A nanobody against a bacterial four helix bundle protein

The nanobody covers a patch of a bacterial four helix bundle protein where hydrophobic helix side chains lie among charged residues and neighbouring loops. All structures and binding outcomes here come from a computational model assessing predicted interfaces, not from measurement.

Target sequence: MDQVPNKKFDLGERTFEFSKRLIKFLKSLSKDPLLQTLILQAIRSGTSVGANYREADGSESKKDFIHKIMVCKKEAKETLYWLGLIQEQVEANNPELGWLIDECKQLVRIFGKISVS

Starting nanobody: QWQLVESGGGLVQAGGSLRLSCTASGRPISKYAMGWYRQTAGNEREWVAYITRDGKTEYADSVKGRFTISRDNAKNTVYLQMNSLKPEDTAVYYCAAGAKFVDSAEDLDFVASWGQGTPVTVSS

A model of the two together, with the target as the first chain:
């Protein structure tokens, strides 16, 4: 899969990439039933970030757009919580989990800034 | 999904002028603040200018008085008129759409769409 050398992802691409990496990482984890419960929560909220951003992109008014951006922020904050719980259950030095947590924190900040603009 | 396509880049002597164009397809630019960024090898993209949905403009200090951004919503096109070009203006120039309905395009993190870039070289 080729990278575009000088291209920076737009926010739609960024949230989609987050979802893809989130799913791939979570599918690699143990099938322990308690961990699987956390995984299902993280998948739901984490993939909802990009899905709600796509709905925001379709908005016809600023009020509706900002409301949907606030939903994106809420889902990103929830995902961060679930990832934190999952982190307690797996090896603490997993690089992909670290990236997911950091990216999720960044998405919370980005949606927060957009919502007050 | 929409696309932004830049054109108008090239080689020009110091002191010369170029006009960059950015044409959007798939969505109307009327709902977005539009901006121009530039990037040199090994550096982050640098904001150059933006124009709000209602036509207000802002410029980076390094280009004030030399560059003019404008928009033609009917042609779905944004322009960057670059005058009095200097060698330090040499870069790949990118068109960007800010967040929908937001009247700023200076924050890299808000960008809803990027163009693929058009190279500008200013020889001394």

Residues are numbered sequentially along each chain, not by an antibody scheme. The binder's CDR3 loop makes most of the starting contacts, joined by CDR1 and the framework. Every change is in the binder, and each variant is built on and compared with the running best, initially the starting nanobody.

1. What does R27->W + K100->Y + A112->V do? Prediction: It is expected to reduce affinity sharply. Binder R27 in CDR1 forms a salt bridge with target D57, K100 in CDR3 hydrogen-bonds to the backbone of target D57 and S59, and A112 grazes target D10 and Y53. The variant cannot be placed reliably. Losing positive charge near D57 may be responsible, but no change is tested alone.

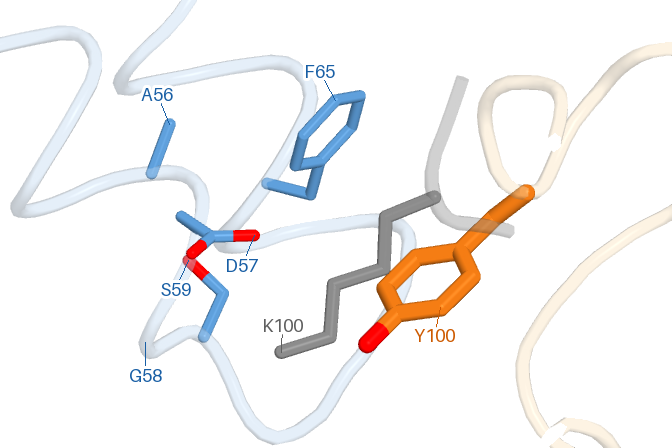
K100->Y on the earlier pose, with the old side chain gray, the new one orange and target residues, including D57, S59 and F65, blue. Each close-up shows one of several predicted models, with close polar atoms joined by dashes; the discussion ignores those that don't recur across predictions.

2. How does D109->Y fare? Prediction: It comes out far behind. This CDR3 aspartate pairs with target R14 and rests against target I110. Tyrosine is neutral and much larger, and the model finds no convincing arrangement for the complex, suggesting that the site prefers a compact acid.

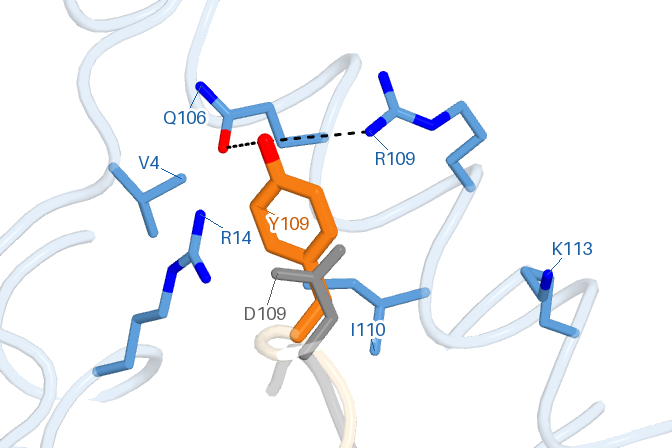
D109->Y near target R14, I110 and K113.

3. What follows from F101->Q? Prediction: Binding is predicted to weaken greatly. The CDR3 phenylalanine lies along target S59, E60 and S61 in a loop and K62 and F65 in a helix. With glutamine the binding mode is uncertain, probably because a flexible polar side chain cannot replace the broad ring.

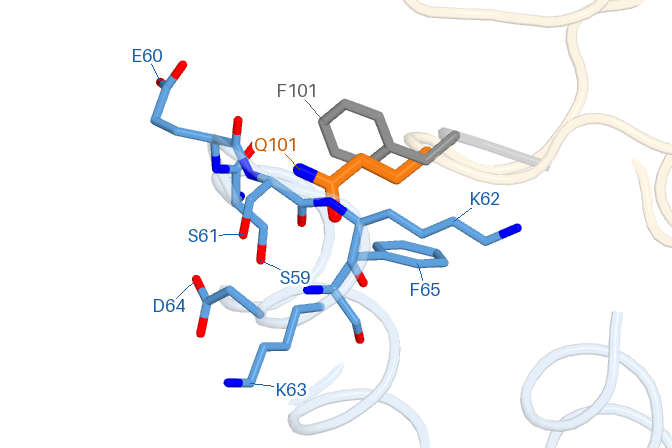
F101->Q on the earlier pose, beside target S59, E60, K62 and F65.

4. Where does V102->I rank? Prediction: It comes out far ahead and becomes the running best. Both valine and isoleucine at this CDR3 position contact target S117, while binder A99 now also reaches target F65. The extra carbon may help the loop settle more snugly against the target.

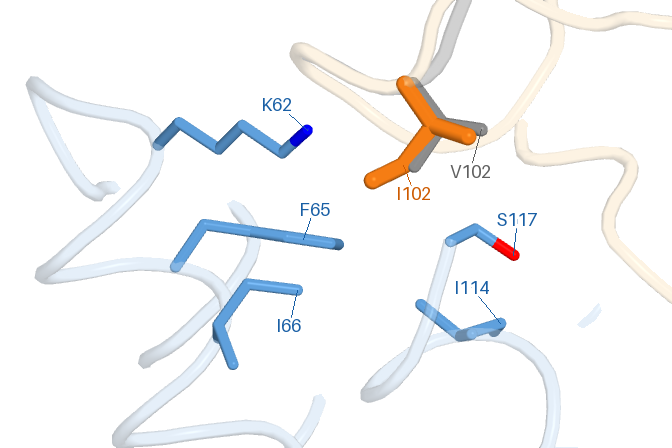
V102->I with target F65, I114 and S117.

5. What is the effect of F101->G? Prediction: A large drop in affinity is expected. Glycine removes the ring that covers target S59 through K62 and F65, and no dependable pose remains. Lost packing is the likely cause, perhaps compounded by a floppier CDR3.

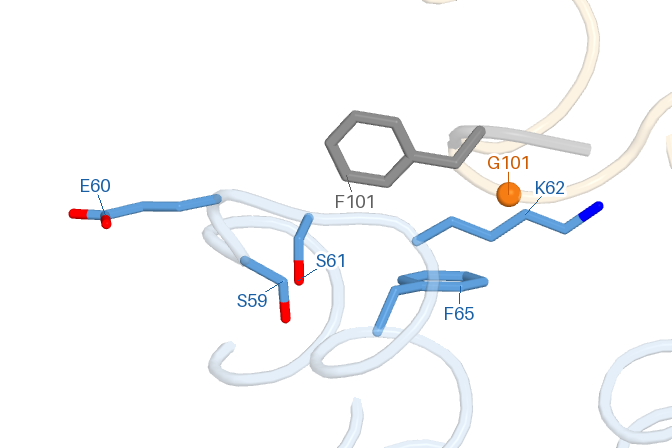
F101->G beside target S59, K62 and F65.

6. How does A99->I + D107->W compare? Prediction: The pair falls far behind. In CDR3, I99 keeps alanine's contacts with target F65 and I114, while W107 trades a salt bridge to target K113 for packing against K113 and I114. The binder shifts: its D109 loses target R14 and I110, and its F110 loses target K113. Added bulk at either position, or the missing charge, could be the cause.

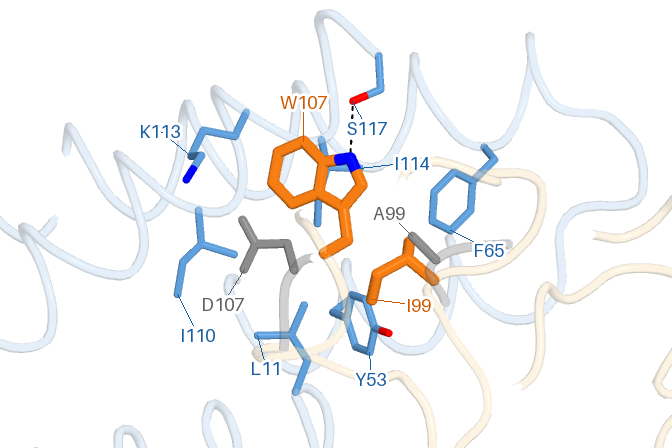
A99->I + D107->W among target F65, K113 and I114.

7. What does F101->Q do with I102 in place? Prediction: It is again expected to reduce affinity greatly. Without the ring against target S59 through K62 and F65, the model cannot settle on a placement. Binder I102 apparently does not compensate.

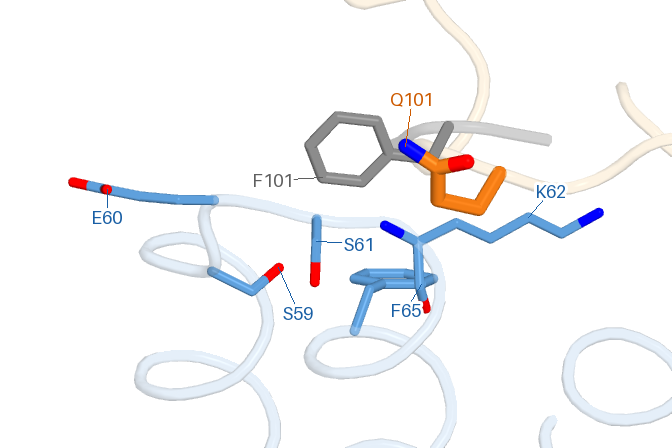
F101->Q on the earlier pose, near target S61, K62 and F65.

8. What comes of F101->N + D107->E + A112->N? Prediction: This variant trails by a wide margin. It removes the ring beside target F65, lengthens the acid paired with target K113, and enlarges a residue that skims target D10 and Y53. Its pose is too uncertain to read. Earlier variants suggest that losing F101 could suffice, leaving the other changes unjudged.

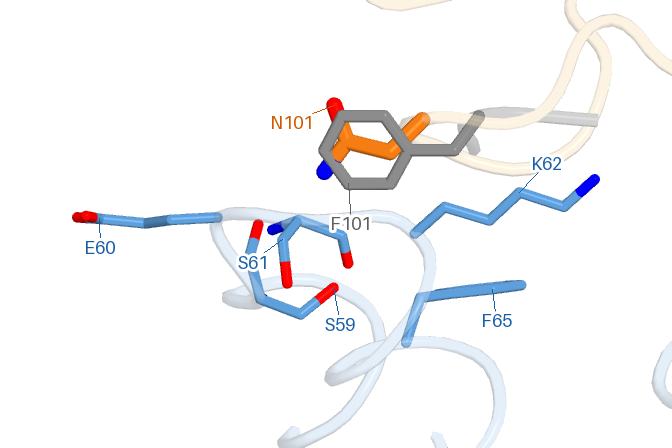
F101->N on the earlier pose, with target S59, K62 and F65.

9. How does F110->L + S113->R fare? Prediction: It is expected to enhance affinity, and both CDR3 changes enter the running best. Binder S113 only brushes target D10, whereas arginine forms a salt bridge with it. Binder L110 holds target K113 and I114 but gives up target I110, and binder A99 loses target F65. The new charge pair plausibly outweighs the lost packing, though this variant does not separate the changes.

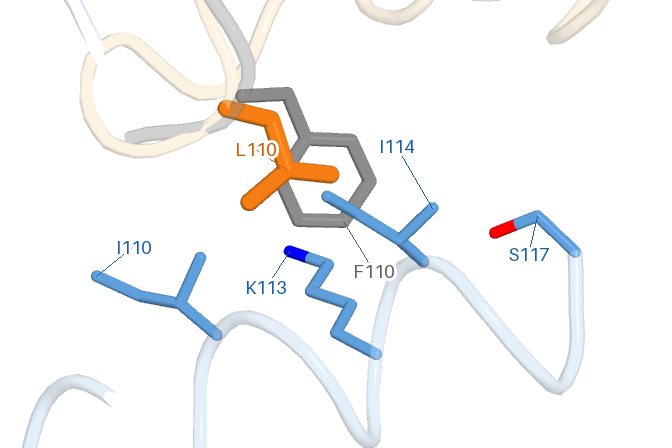
F110->L against target I110, K113 and I114.

10. What follows from R27->S + R113->F? Prediction: Binding is predicted to weaken markedly. Binder S27 has no lasting contact in place of the bridge to target D57, and F113, replacing the bridge to target D10, merely grazes D10 and D57. Both acids lose an arginine partner, which probably explains the drop.

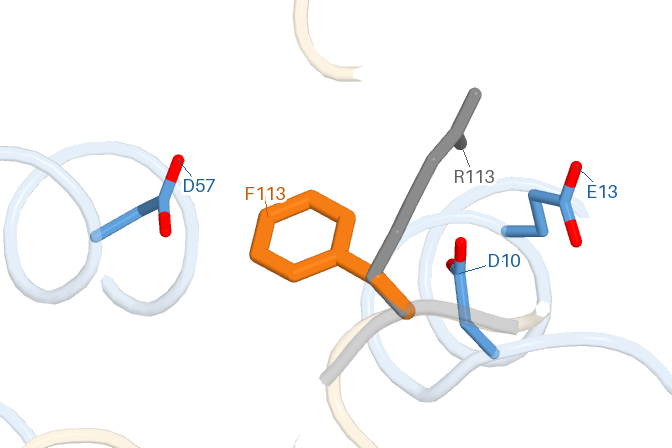
R113->F near target D10, E13 and D57.

11. Where does R27->L + F101->Y + L108->F rank? Prediction: It lands far behind. Binder Y101 keeps most of the ring's packing and hydrogen-bonds to the backbone of target S59. However, L27 loses the bridge to target D57, and F108 in CDR3 loses leucine's faint contact with target K8. The missing arginine is a likely cause, but tyrosine's own effect is unknown.

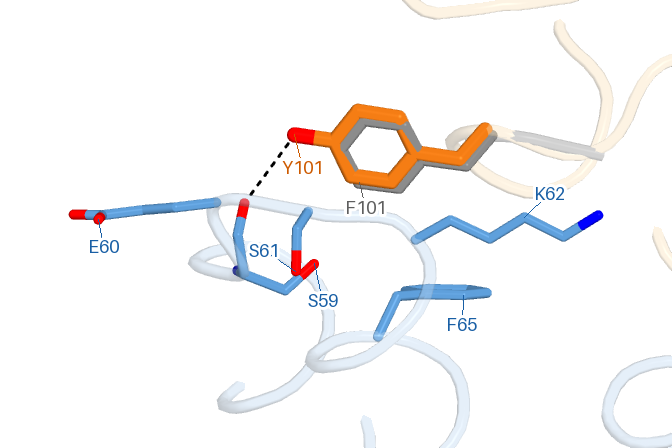
F101->Y beside target S59, E60 and F65.

12. What is the effect of E58->K + S104->D + E106->S? Prediction: It is predicted to strengthen binding, and all three changes join the running best. Binder position 58 in CDR2 and positions 104 and 106 in CDR3 make no persistent contact with the target before or after, so the contacts do not explain the gain.

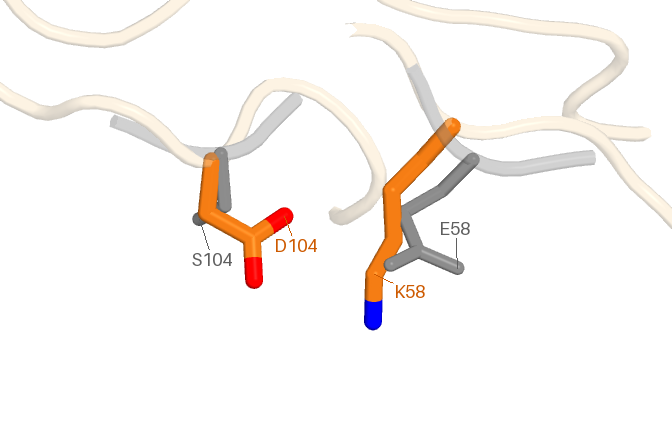
E58->K + S104->D, with no target residue close enough to be drawn.

13. How does K100->R + I102->V compare? Prediction: It comes out behind. Binder R100 keeps the hydrogen bonds to the backbone of target D57 and S59 and adds packing against D57 and G58, while V102 still meets target S117. Binder R27 gains a hydrogen bond to the D57 backbone, but F101 loses target S59, and binder R53 approaches the like-charged target K62. Undoing the favorable isoleucine may account for the loss.

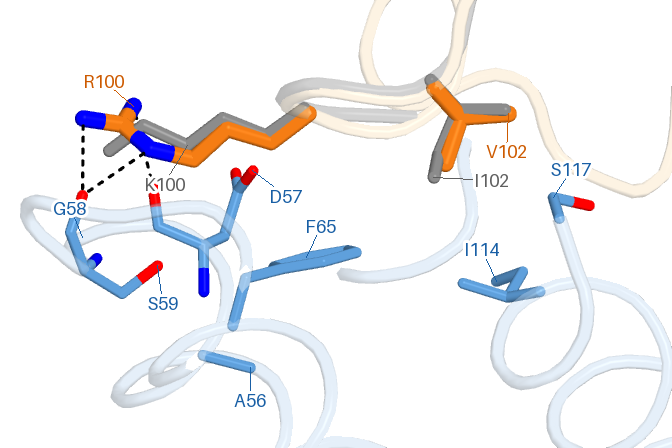
K100->R + I102->V with target D57, G58, S59 and S117.

14. What does K100->N + L110->F + A112->K do? Prediction: Affinity is expected to fall steeply. No trustworthy pose emerges. Asparagine may be too short to reach the backbone of target D57 and S59, and lysine may crowd target D10 and Y53. Binder F110 sits against target K113 and I114 in earlier designs, so it seems a less likely cause.

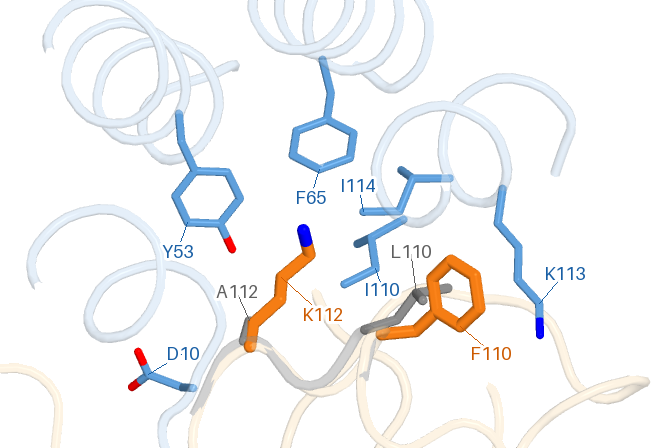
L110->F + A112->K on the earlier pose, near target D10, Y53, K113 and I114.

15. What comes of F101->N + L110->F? Prediction: The pair finishes far behind. Binder N101 leaves the patch around target F65 and hydrogen-bonds to the backbone of target I114 and S117, while F110 regains target I110. In the shifted pose, binder I102 moves from target S117 to K113, and binder D107 loses its salt bridge. This suggests that the ring at 101 holds CDR3 in position.

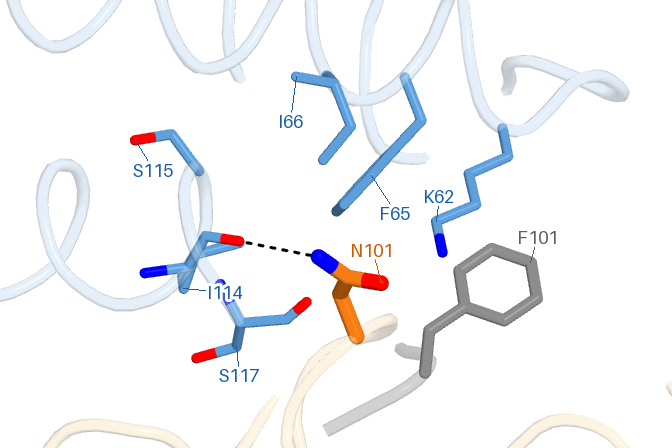
F101->N with the old binder laid onto the new pose, near target F65, I114 and S117.

16. How does R113->S fare? Prediction: It is predicted to weaken binding greatly. Serine loses the bridge to target D10 and the binder moves. Its V111 loses a backbone hydrogen bond with target L11, its W114 leaves D10, and its D109 switches from target R14 to K113, although A99 regains target F65. This single change supports the idea that R113 anchors this end of the loop.

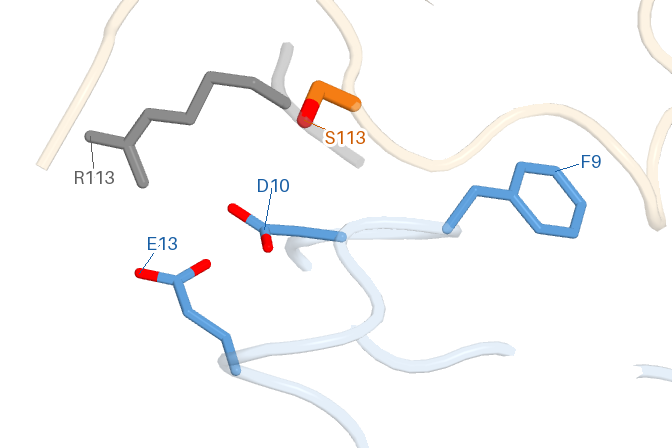
R113->S beside target F9, D10 and E13.

17. Where does R27->G + K100->D + F101->Y rank? Prediction: It sits far behind the running best. The model gives no reliable placement. Glycine removes the bridge to target D57, and aspartate would bring negative charge toward that acid and the backbone that lysine binds. These seem likelier causes than tyrosine, which keeps a ring, but none is isolated.

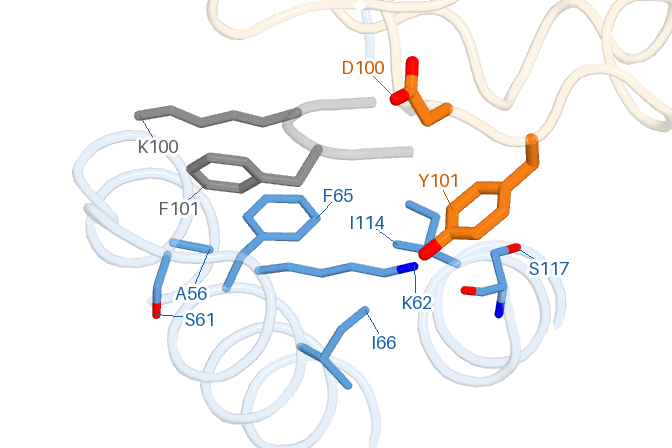
F101->Y + K100->D on the earlier pose, near target S61, K62 and F65.

18. What follows from K100->R + R113->N? Prediction: A large reduction in affinity is expected. Binder R100 preserves the hydrogen bonds to the backbone of target D57 and S59 and the contact with target F65. Binder N113 touches target D10 but cannot form a salt bridge. As in variant 16, losing arginine at 113 is the probable cause.

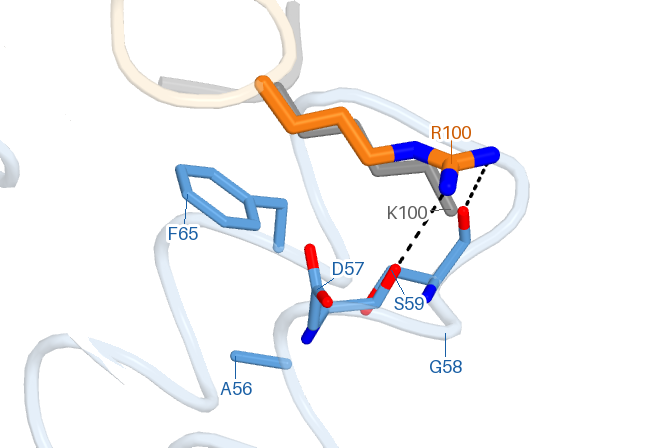
K100->R with target D57, S59 and F65.

The best design overall is variant 12, which carries E58->K + V102->I + S104->D + E106->S + F110->L + S113->R. It comes out far ahead of the start in the prediction, with a confidently modelled interface that also pairs binder K31 with target E60 and binder E44 with target K8.

Final nanobody: QWQLVESGGGLVQAGGSLRLSCTASGRPISKYAMGWYRQTAGNEREWVAYITRDGKTKYADSVKGRFTISRDNAKNTVYLQMNSLKPEDTAVYYCAAGAKFIDDASDLDLVARWGQGTPVTVSS

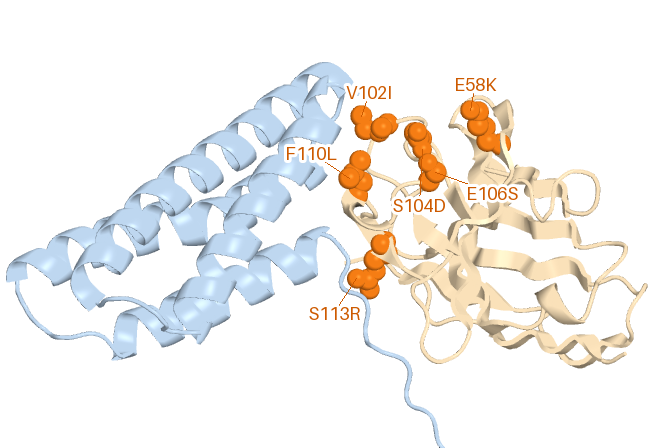
The whole final complex, with the target pale blue, the binder pale orange and side chains that differ from the start as orange spheres.

Against this target, the predictions favor hydrophobic CDR3 packing flanked by complementary charges. The clearest preferences in the binder are phenylalanine at 101 against target S59 through K62 and F65, isoleucine over valine at 102 beside target S117, aspartate at 109 facing target R14, and arginine at 113 facing target D10.

With less certainty, because they change only in combinations, the predictions favor binder R27 for target D57, K100 for the nearby target backbone, D107 for target K113, and small residues at 99 and 112. Leucine or phenylalanine at binder 110 can cover target K113 and I114, while the backbone of binder V111 pairs with target L11.

The predictions disfavor removing the ring at 101, replacing salt-bridge partners with neutral residues, and adding bulk that may displace CDR3. A new local contact is no assurance of better predicted binding if the rest of the loop slips.